# Minibinder design against a Shewanella anaerobic ribonucleoside-triphosphate reductase activating protein

The target was the anaerobic ribonucleoside-triphosphate reductase activating protein from Shewanella.

Target sequence: MFNSLTPQIALQEVPGEVSLLFSITGCDVGCKGCHSVELWDANYGEPLTQDRYLAYLEQYLDFVSCIVFFGGEWQPGSLIPCLALARSMNFKTCLYTGRERVAAEIVAHLDYLKTGEFKQQLGGLASPGSNQKFYDLNRKQIINYKFIRE

Starting minibinder: SKEERFEKLREFYEEFLKEKDKYSKKDLNYETVSSIAEELFAGEDLSDKEFERWKEVIYLLMKREL

In silico complex, binder last:
């Protein structure tokens, strides 16, 4: 079971969705472009138990459209049940990872996927030279172009 | 409908981002957030409980940026 920060509401991380964002701690790659280095400490945050996770999903049912995980792919036994539950409740799902590849068993539960660590010299998802890729998995498209404007 | 409310929220957020340098943490108060929600969802058929949840959503969106 991984720990998470209190989830946030976000509209920028997945274009076209209103997202509930869970930042998972203990990432060895890190979200170096995010505002909190505390995410690298696996003991930081609170355990995201199934009961707490379900309570958040129920709390925001009808108020968000997508559940986003920042990290957690290093624990598929914890992540996959969370993704599957969200999809069973008609939420879209998204994973943000610094890895270049994600296990197919995780991808099978995703509607969106962001790969690639942040590299300052290449810029983020809005940069034409970025190493990061944002996938719409249902449409089988890379959709980085949607991050260029507000 | 739910989709219409998401669109209204997205439109508010896009305008908020364009002007966010004009806001400060002092603007994260119940009266300001309530006024935004009341204007944004005017004419929506929302229960009091649903309306309070939308206020919380707006608050959290603004807090993340400020």
């Amino acid at each position: 079971m991984f720990n998470s920060l209190t989830p946030q509401i976000a509209l920028q991380e997945v274009p076209g969705e209103v997202s509930l964002l869970f930042s998972i701690t203990g990432c060895d790659v890190g979200c170096k472009g995010c505002h909190s280095v505390e995410l690298w400490d696996a003991n930081y945050g609170e355990p995201l138990t199934q009961d707490r996770y379900l309570a958040y999903l129920e709390q925001y049912l009808d108020f968000v459209s997508c559940i986003v995980f920042f990290g957690g792919e290093w624990q598929p036994g914890s992540l996959i049940p969370c993704l599957a539950l969200a999809r069973s409740m008609n939420f879209k799902t998204c994973l943000y990872t610094g890895r270049e590849r994600v296990a197919a068993e995780i991808v099978a539960h995703l509607d969106y996927l962001k790969t690639g660590e942040f590299k300052q010299q290449l810029g983020g998802l809005a940069s034409p030279g970025s190493n990061q890729k944002f996938y719409d998995l249902n449409r089988k498209q890379i959709i980085n172009y949607k991050f260029i404007r507000e | 409908s739910k989709e219409e409310r998401f669109e209204k929220l997205r439109e508010f957020y896009e305008e908020f981002l364009k002007e966010k340098d004009k806001y400060s943490k002092k603007d994260l108060n119940y009266e300001t957030v309530s006024s935004i929600a009341e204007e944004l969802f005017a004419g929506e058929d929302l229960s009091d409980k649903e309306f309070e949840r939308w206020k919380e959503v707006i608050y959290l969106l603004m807090k993340r940026e400020l």

All structures and outcomes described here were predicted by computer, and none was tested experimentally.

## Helix 1 and the end of helix 3

The first candidate carried K2→S/R10→F/R64→N, and its predicted binding dropped relative to the starting design. The binder's R10 had rested against the target's L11, and phenylalanine extended that contact to G16, E17 and V18. However, the shorter S2 gave up a salt bridge to the target's D62. N64 kept neither the arginine's salt bridge to the target's E13 nor its contacts with Q8 and A10. The binder's Y13, V57 and L60 also lost interactions, and together these losses probably outweighed the new packing.

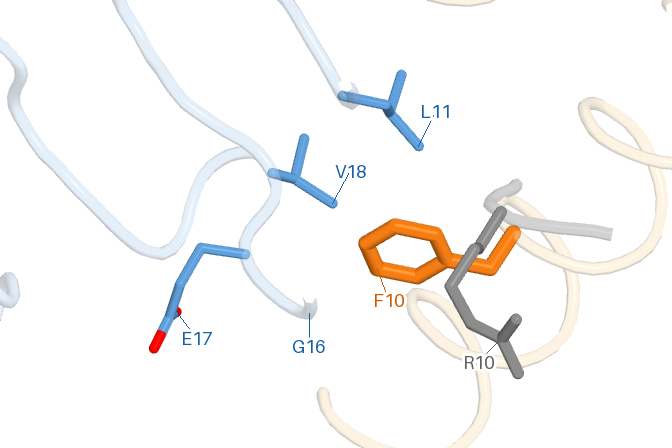
R10→F beside the target's L11, G16, E17 and V18, with the old side chain in gray, the new one in orange and target residues in blue. In every panel, a dashed line is a polar contact in that particular model; a bond that most other predictions lack is treated as absent in the text.

L9→F/E14→K in the binder greatly weakened predicted binding. L9 had packed against the target's V18, while E14 had no lasting contact. The variant could not be placed reliably on the target, so its new contacts were unknown. An aromatic ring may have been too bulky beside V18, though the charge reversal could also have contributed.

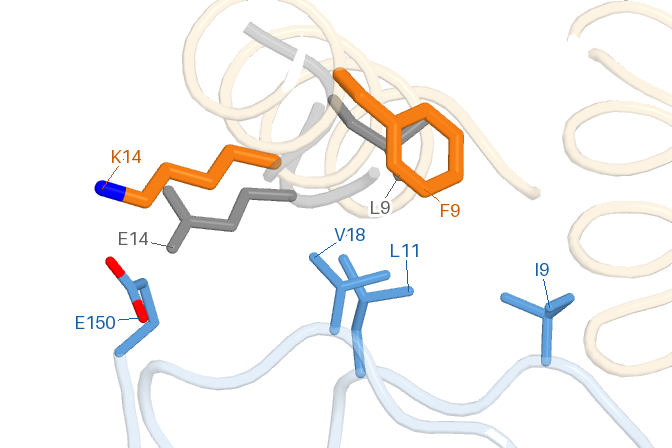
L9→F/E14→K with the target's I9, L11, V18 and E150.

According to the prediction, the F6→E/R64→K variant bound far worse than the best design so far, still the starting sequence. No credible complex emerged. The binder's F6 had nestled among the target's V18, D62, F63, V64 and S65, and glutamate would put a negative charge into that largely nonpolar site, close to an aspartate. That seemed more disruptive than lysine at 64, which at least preserved the positive charge.

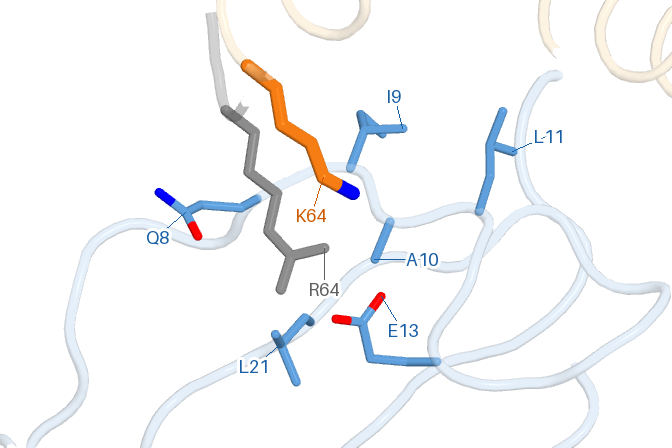
R64→K with the target's Q8, I9, A10, L11, E13 and L21.

Given F6→Y/E14→R/L60→M, the next candidate was expected to roughly equal the best design so far in binding. Tyrosine kept most of the ring's packing and hydrogen-bonded to the backbone of the target's V64, though it lost contact with D62. The binder's M60 reached the target's Q8 and Y60 as well as I9, which leucine had already contacted. R14 stayed out of the interface, and the binder's R10 slipped off the target's L11. Gains and losses apparently balanced.

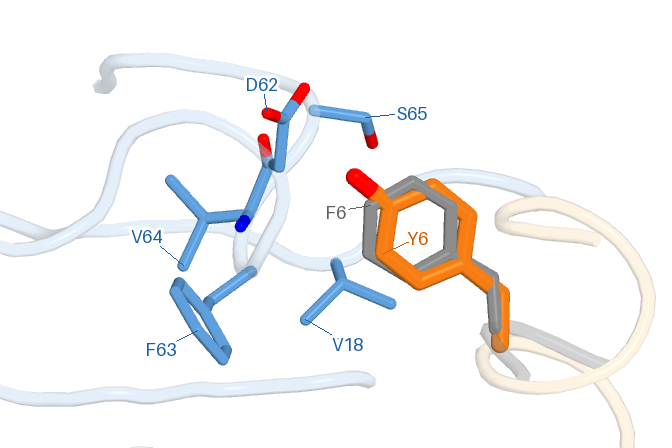
F6→Y with the target's V18, D62, F63, V64 and S65.

Modeling suggested that, upon R10→L/Y13→M/R64→S, the binder lost much of its affinity, and its position on the target became uncertain. The binder's R10 and Y13 had both covered the target's L11, and Y13 had also packed against and hydrogen-bonded to Q12. Methionine lacks tyrosine's ring and hydroxyl, and serine could not replace R64's salt bridge. The damage could not be assigned to any one mutation.

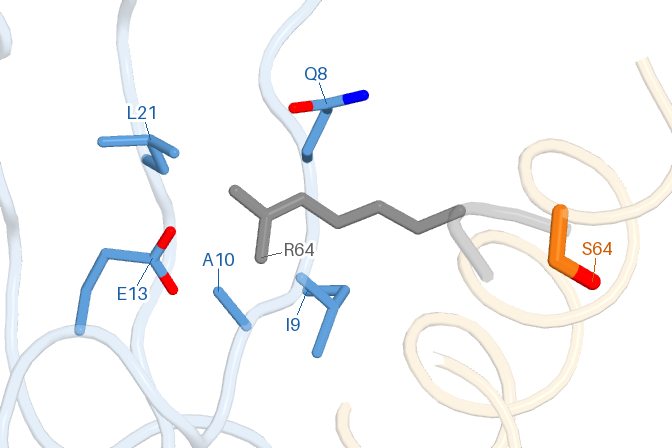
R64→S near the target's Q8, I9, A10, E13 and L21, with the variant laid onto the earlier design's pose.

## The two helices along the target's face

With K2→Y/L17→N/R53→F, predicted binding fell steeply, leaving no trustworthy pose. The binder's R53 had lain along the target's Q59, Y60 and F63 and hydrogen-bonded to the Q59 backbone. A rigid ring might follow that surface less well than a flexible chain. Tyrosine at 2 also removed the charge that paired with the target's D62, whereas the binder's L17 had only grazed the target's Q12.

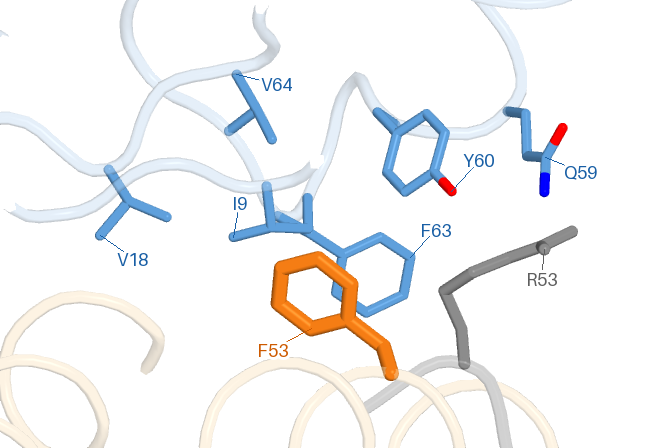
R53→F with the target's I9, V18, Q59, Y60, F63 and V64.

The pair F6→S/L60→Y was computed to weaken binding severely, and the model found no convincing complex. Serine would leave most of the space between the target's V18 and F63 empty, again suggesting that this site needed a large side chain. Tyrosine at binder position 60 also added bulk where leucine had met the target's I9, so the ring's removal was not the only possible cause.

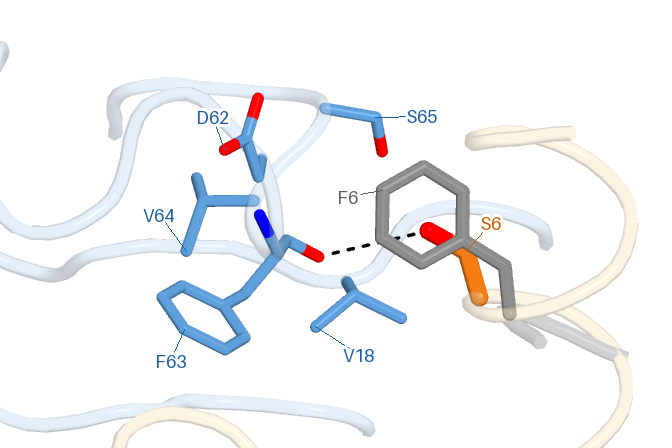
F6→S with the target's V18, D62, F63, V64 and S65.

The prediction put Y13→E/R64→H far below the best design so far in binding, with no dependable placement. Glutamate at binder position 13 would cover the target's L11 poorly compared with an aromatic ring. Histidine, shorter than arginine and mostly uncharged, was unlikely to maintain the salt bridge to the target's E13.

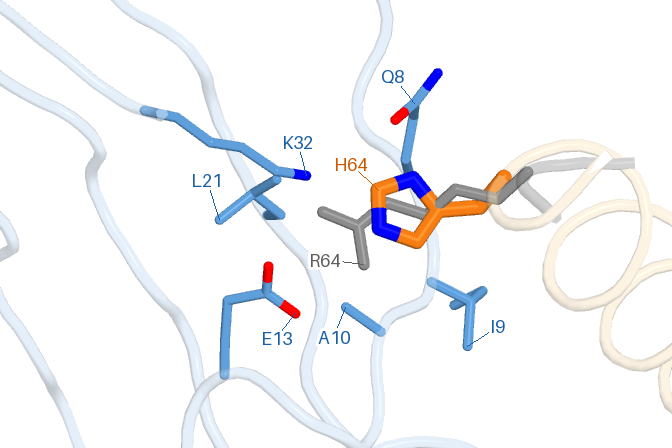
R64→H with the target's Q8, I9, A10, E13, L21 and K32.

Given L9→Y/R53→L, the variant was expected to fall well short of the best design so far in binding. Its pose was unresolved. This was another ring in place of the binder leucine that met the target's V18, consistent with limited room there. Leucine at 53 might also have lacked the reach to span the target's Q59, Y60 and F63.

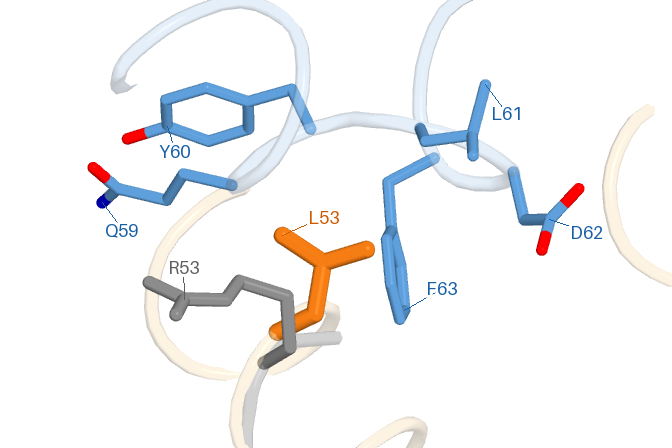
R53→L near the target's Q59, Y60, L61, D62 and F63, with the variant laid onto the earlier design's pose.

## Helix 3 beside the target's Q59, Y60 and F63

Modeling suggested that the binder retained about the same affinity upon E14→D/E56→Q. Neither glutamate nor aspartate at 14 engaged the target, and position 56 only brushed the target's Q59 and Y60, with or without its charge. These conservative mutations at the margins had little to alter.

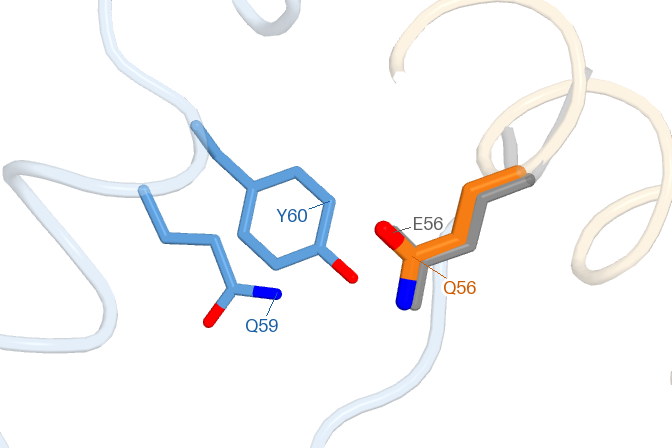
E56→Q with the target's Q59 and Y60.

Given R10→H/R53→M, predicted binding rose, and this candidate became the best design so far. The binder's H10 kept the contact with the target's L11, added G16 and hydrogen-bonded to the E17 backbone. M53 lost arginine's hydrogen bond but still lay along the target's Q59, Y60 and F63, where an unbranched, uncharged chain plausibly suited the aromatic surface. The binder's L9 gained contact with the target's L11. Meanwhile, the binder's Y13 lost its hydrogen bond, and its V57 and L61 drew away from the target's Y60 and A10, respectively. Both mutations were carried forward, their separate contributions unknown.

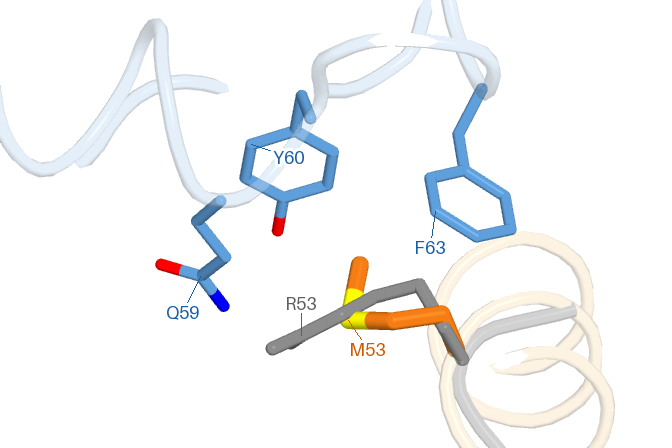
R53→M with the target's Q59, Y60 and F63.

E50→L/M53→K in this new background sharply weakened predicted binding and left the complex ill defined. Both binder positions had packed against the target's F63. Lysine returned a charge to 53, but arginine had been tolerated there, so charge alone was an incomplete explanation. Replacing E50 with a branched leucine may also have disturbed the fit around the target's ring.

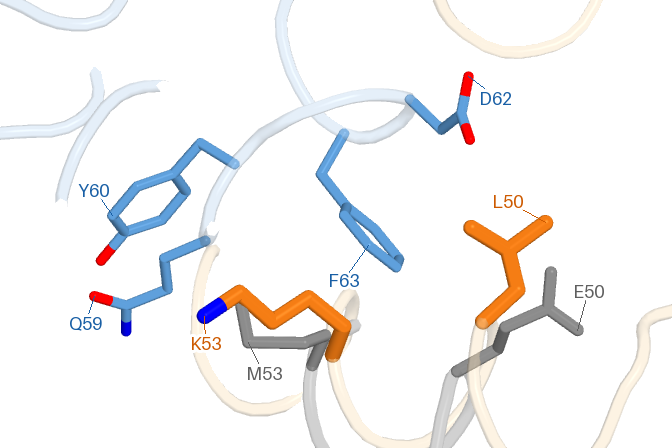
M53→K/E50→L near the target's Q59, Y60, D62 and F63, with the variant laid onto the earlier design's pose.

## The binder face over the target's I9, L11 and V18

According to the prediction, H10→L/R64→Q bound far worse than the best design so far. The binder's L10 packed against the target's L11, G16 and V18 but could not make histidine's hydrogen bond to the E17 backbone. Q64 exchanged the salt bridge with the target's E13 for a hydrogen bond to the I9 backbone. Giving up both polar interactions together may have been costly, but the contacts did not explain so large a drop.

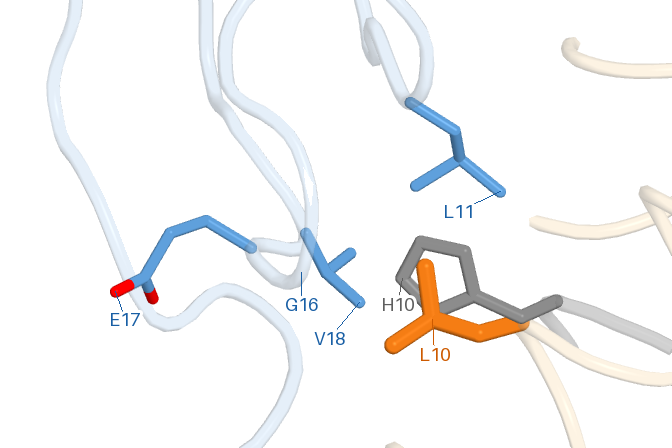
H10→L with the target's L11, G16, E17 and V18.

With V57→I/R64→Q, the variant was expected to surpass the best design so far in binding, and it took over that role. The binder's V57 had scarcely reached the target's I9 and F63, whereas isoleucine, one carbon larger, packed against both. Q64 again traded the salt bridge for a hydrogen bond to the backbone of the target's I9. Filling a nonpolar gap was an appealing explanation, although I57 was never tried alone. Both mutations were kept.

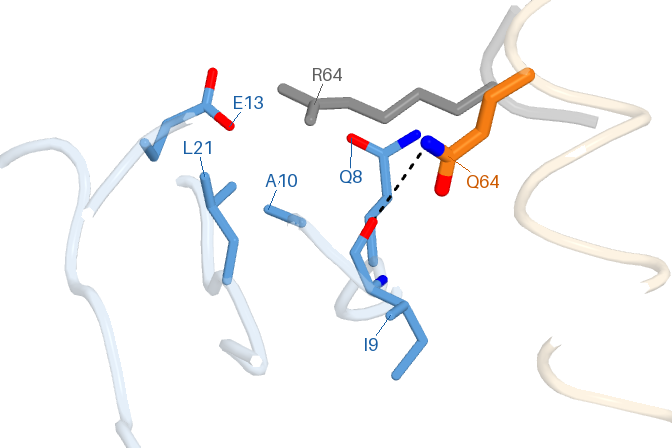
R64→Q with the target's Q8, I9, A10, E13 and L21.

Upon K2→H/F6→L/L17→H, modeling indicated a large loss of affinity. The binder shifted on the target: L6 contacted only G16, abandoning the site among V18, F63, V64 and S65, and H2 moved from D62 to pack against G16 and bond to its backbone. The binder's H17 made no lasting contact, its L9 left the target's V18, and its H10 lost both G16 and the E17 backbone. New contacts from the binder's E56 to the target's F63, and from its L60 to I9, evidently did not compensate. The shift suggested that the ring at 6 helped hold helix 1 in register, a job that hydrophobicity alone might not do.

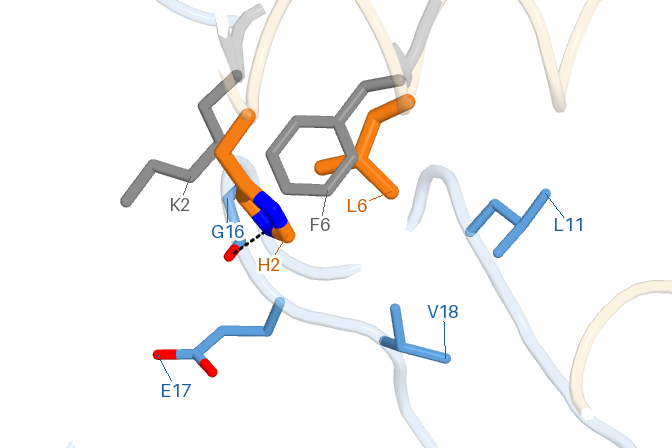
F6→L/K2→H near the target's L11, G16, E17 and V18, with the old binder laid onto the new pose.

Predicted binding dropped heavily with H10→S/L61→I, and no reliable pose remained. Serine was probably too small to cover the target's L11 and G16 as histidine had. The binder's L61 had packed against the target's I9 and L11, and isoleucine, which branches closer to the backbone, may have fitted them less well. Both mutations thus bore on the same target leucine.

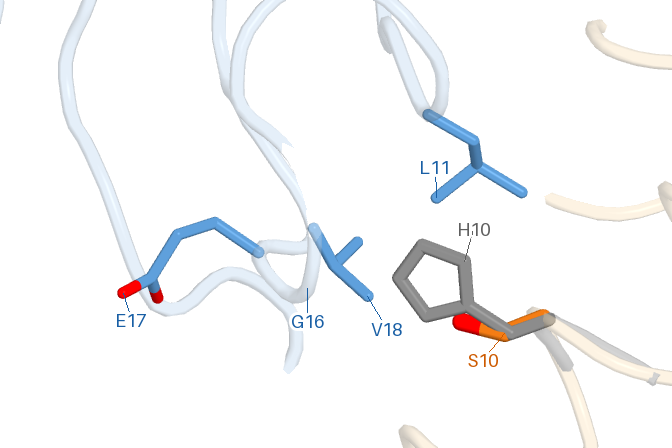
H10→S near the target's L11, G16, E17 and V18, with the variant laid onto the earlier design's pose.

H10→L/F51→M/L60→Q strengthened predicted binding, and all three mutations passed into the new best design so far. As before, the binder's L10 gave up the backbone hydrogen bond and packed against the target's L11, G16 and V18. Position 51 stayed clear of the target, and the binder's Q60 only skimmed the target's I9 and Y60. Extra nonpolar packing may have helped, but L10 and Q64 had fared badly together earlier, with the same contacts. The difference therefore seemed to lie in the accompanying I57, M51 and Q60, in a way the contacts did not resolve.

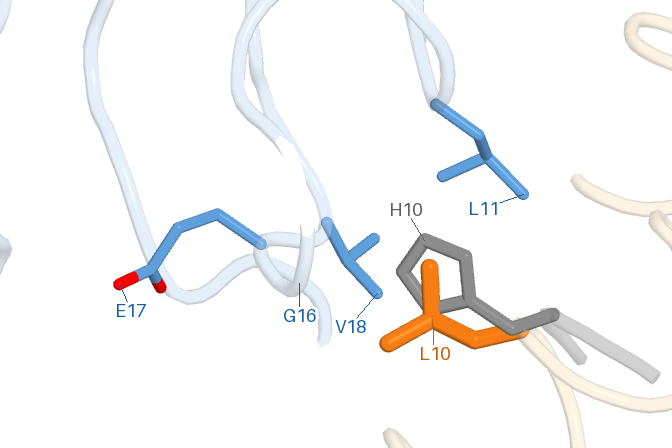
H10→L with the target's L11, G16, E17 and V18.

## Helix 1 beside the target's D62 to S65

According to the prediction, F6→Y/D48→E bound about as well as the best design so far. The binder's Y6 preserved all of phenylalanine's packing and added a hydrogen bond to the backbone of the target's V64, while position 48 remained outside the interface. The new bond may merely have repaid the cost of taking the hydroxyl out of water.

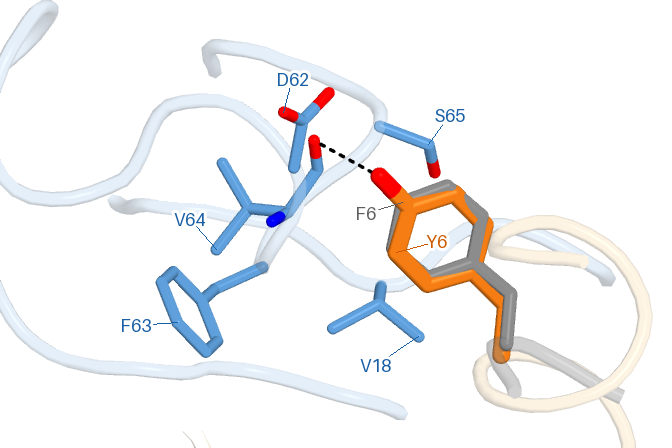
F6→Y with the target's V18, D62, F63, V64 and S65.

Given E4→R/R5→W/F6→Y, the variant was expected to roughly match the best design so far in binding. The binder's R4, like E4, did not engage the target, and W5 gained only a glancing contact with the target's D62. Y6 kept the ring's packing and hydrogen-bonded to the backbone at the target's D62 and V64. Once more, the ring appeared to matter more than the hydroxyl.

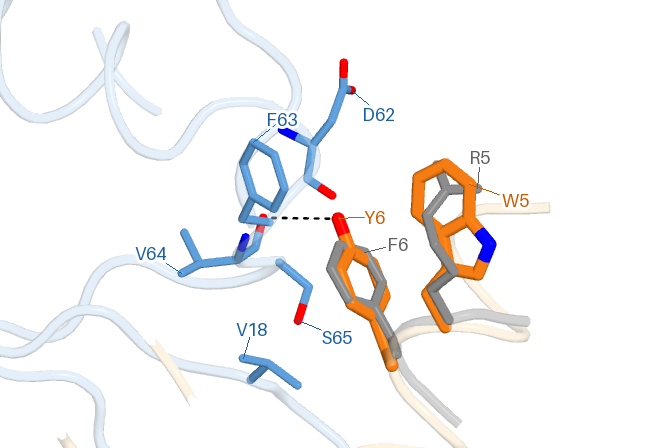
F6→Y/R5→W with the target's V18, D62, F63, V64 and S65.

## The final interface

The best design overall differed from the start by R10→L/F51→M/R53→M/V57→I/L60→Q/R64→Q. It was predicted to bind far better than the starting design, with a confidently modeled interface.

Final sequence: SKEERFEKLLEFYEEFLKEKDKYSKKDLNYETVSSIAEELFAGEDLSDKEMEMWKEIIYQLMKQEL

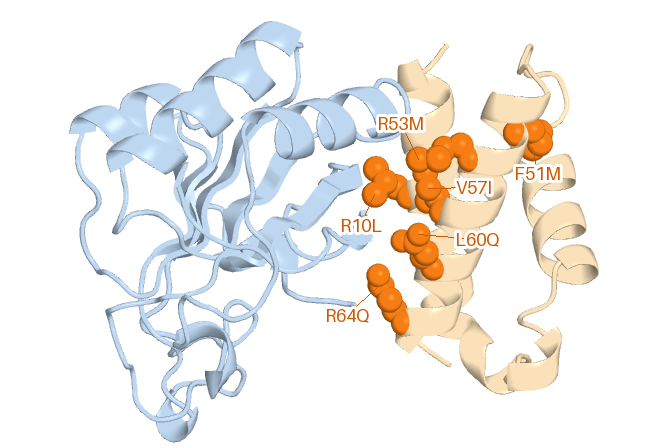
The whole final complex, with the target in pale blue, the binder in pale orange and side chains that differ from the start as orange spheres.

## What this target wants from a binder

The predictions favored close, mostly nonpolar packing over the target's I9, L11, V18 and F63. On binder helix 1, the clearest preference was an aromatic ring at 6, with phenylalanine and tyrosine about equal. Leucine at 9 and tyrosine at 13 helped cover the target's L11, together with leucine at 10, which worked only in some backgrounds and where histidine also served. K2 supplied a salt bridge to the target's D62.

On helix 3, the favored set was methionine at 53 along the target's Q59, Y60 and F63, isoleucine at 57 between I9 and F63, and leucine at 61 against I9 and L11. The binder's E50 and W54 flanked the target's F63. At 64, glutamine bonded to the backbone of the target's I9 could stand in for the arginine salt bridge. Binder positions 4, 5, 14, 48 and 56 tolerated at least some changes.

The predictions argued against a nonaromatic residue at 6, a ring at 9, serine at 10, loss of the tyrosine at 13, and phenylalanine, leucine or lysine at 53. Each came with other mutations, so these remain cautions about combinations. Throughout, the predictions favored side chains that filled the nonpolar surface in concert with their neighbors, and an added hydrogen bond did not guarantee a gain.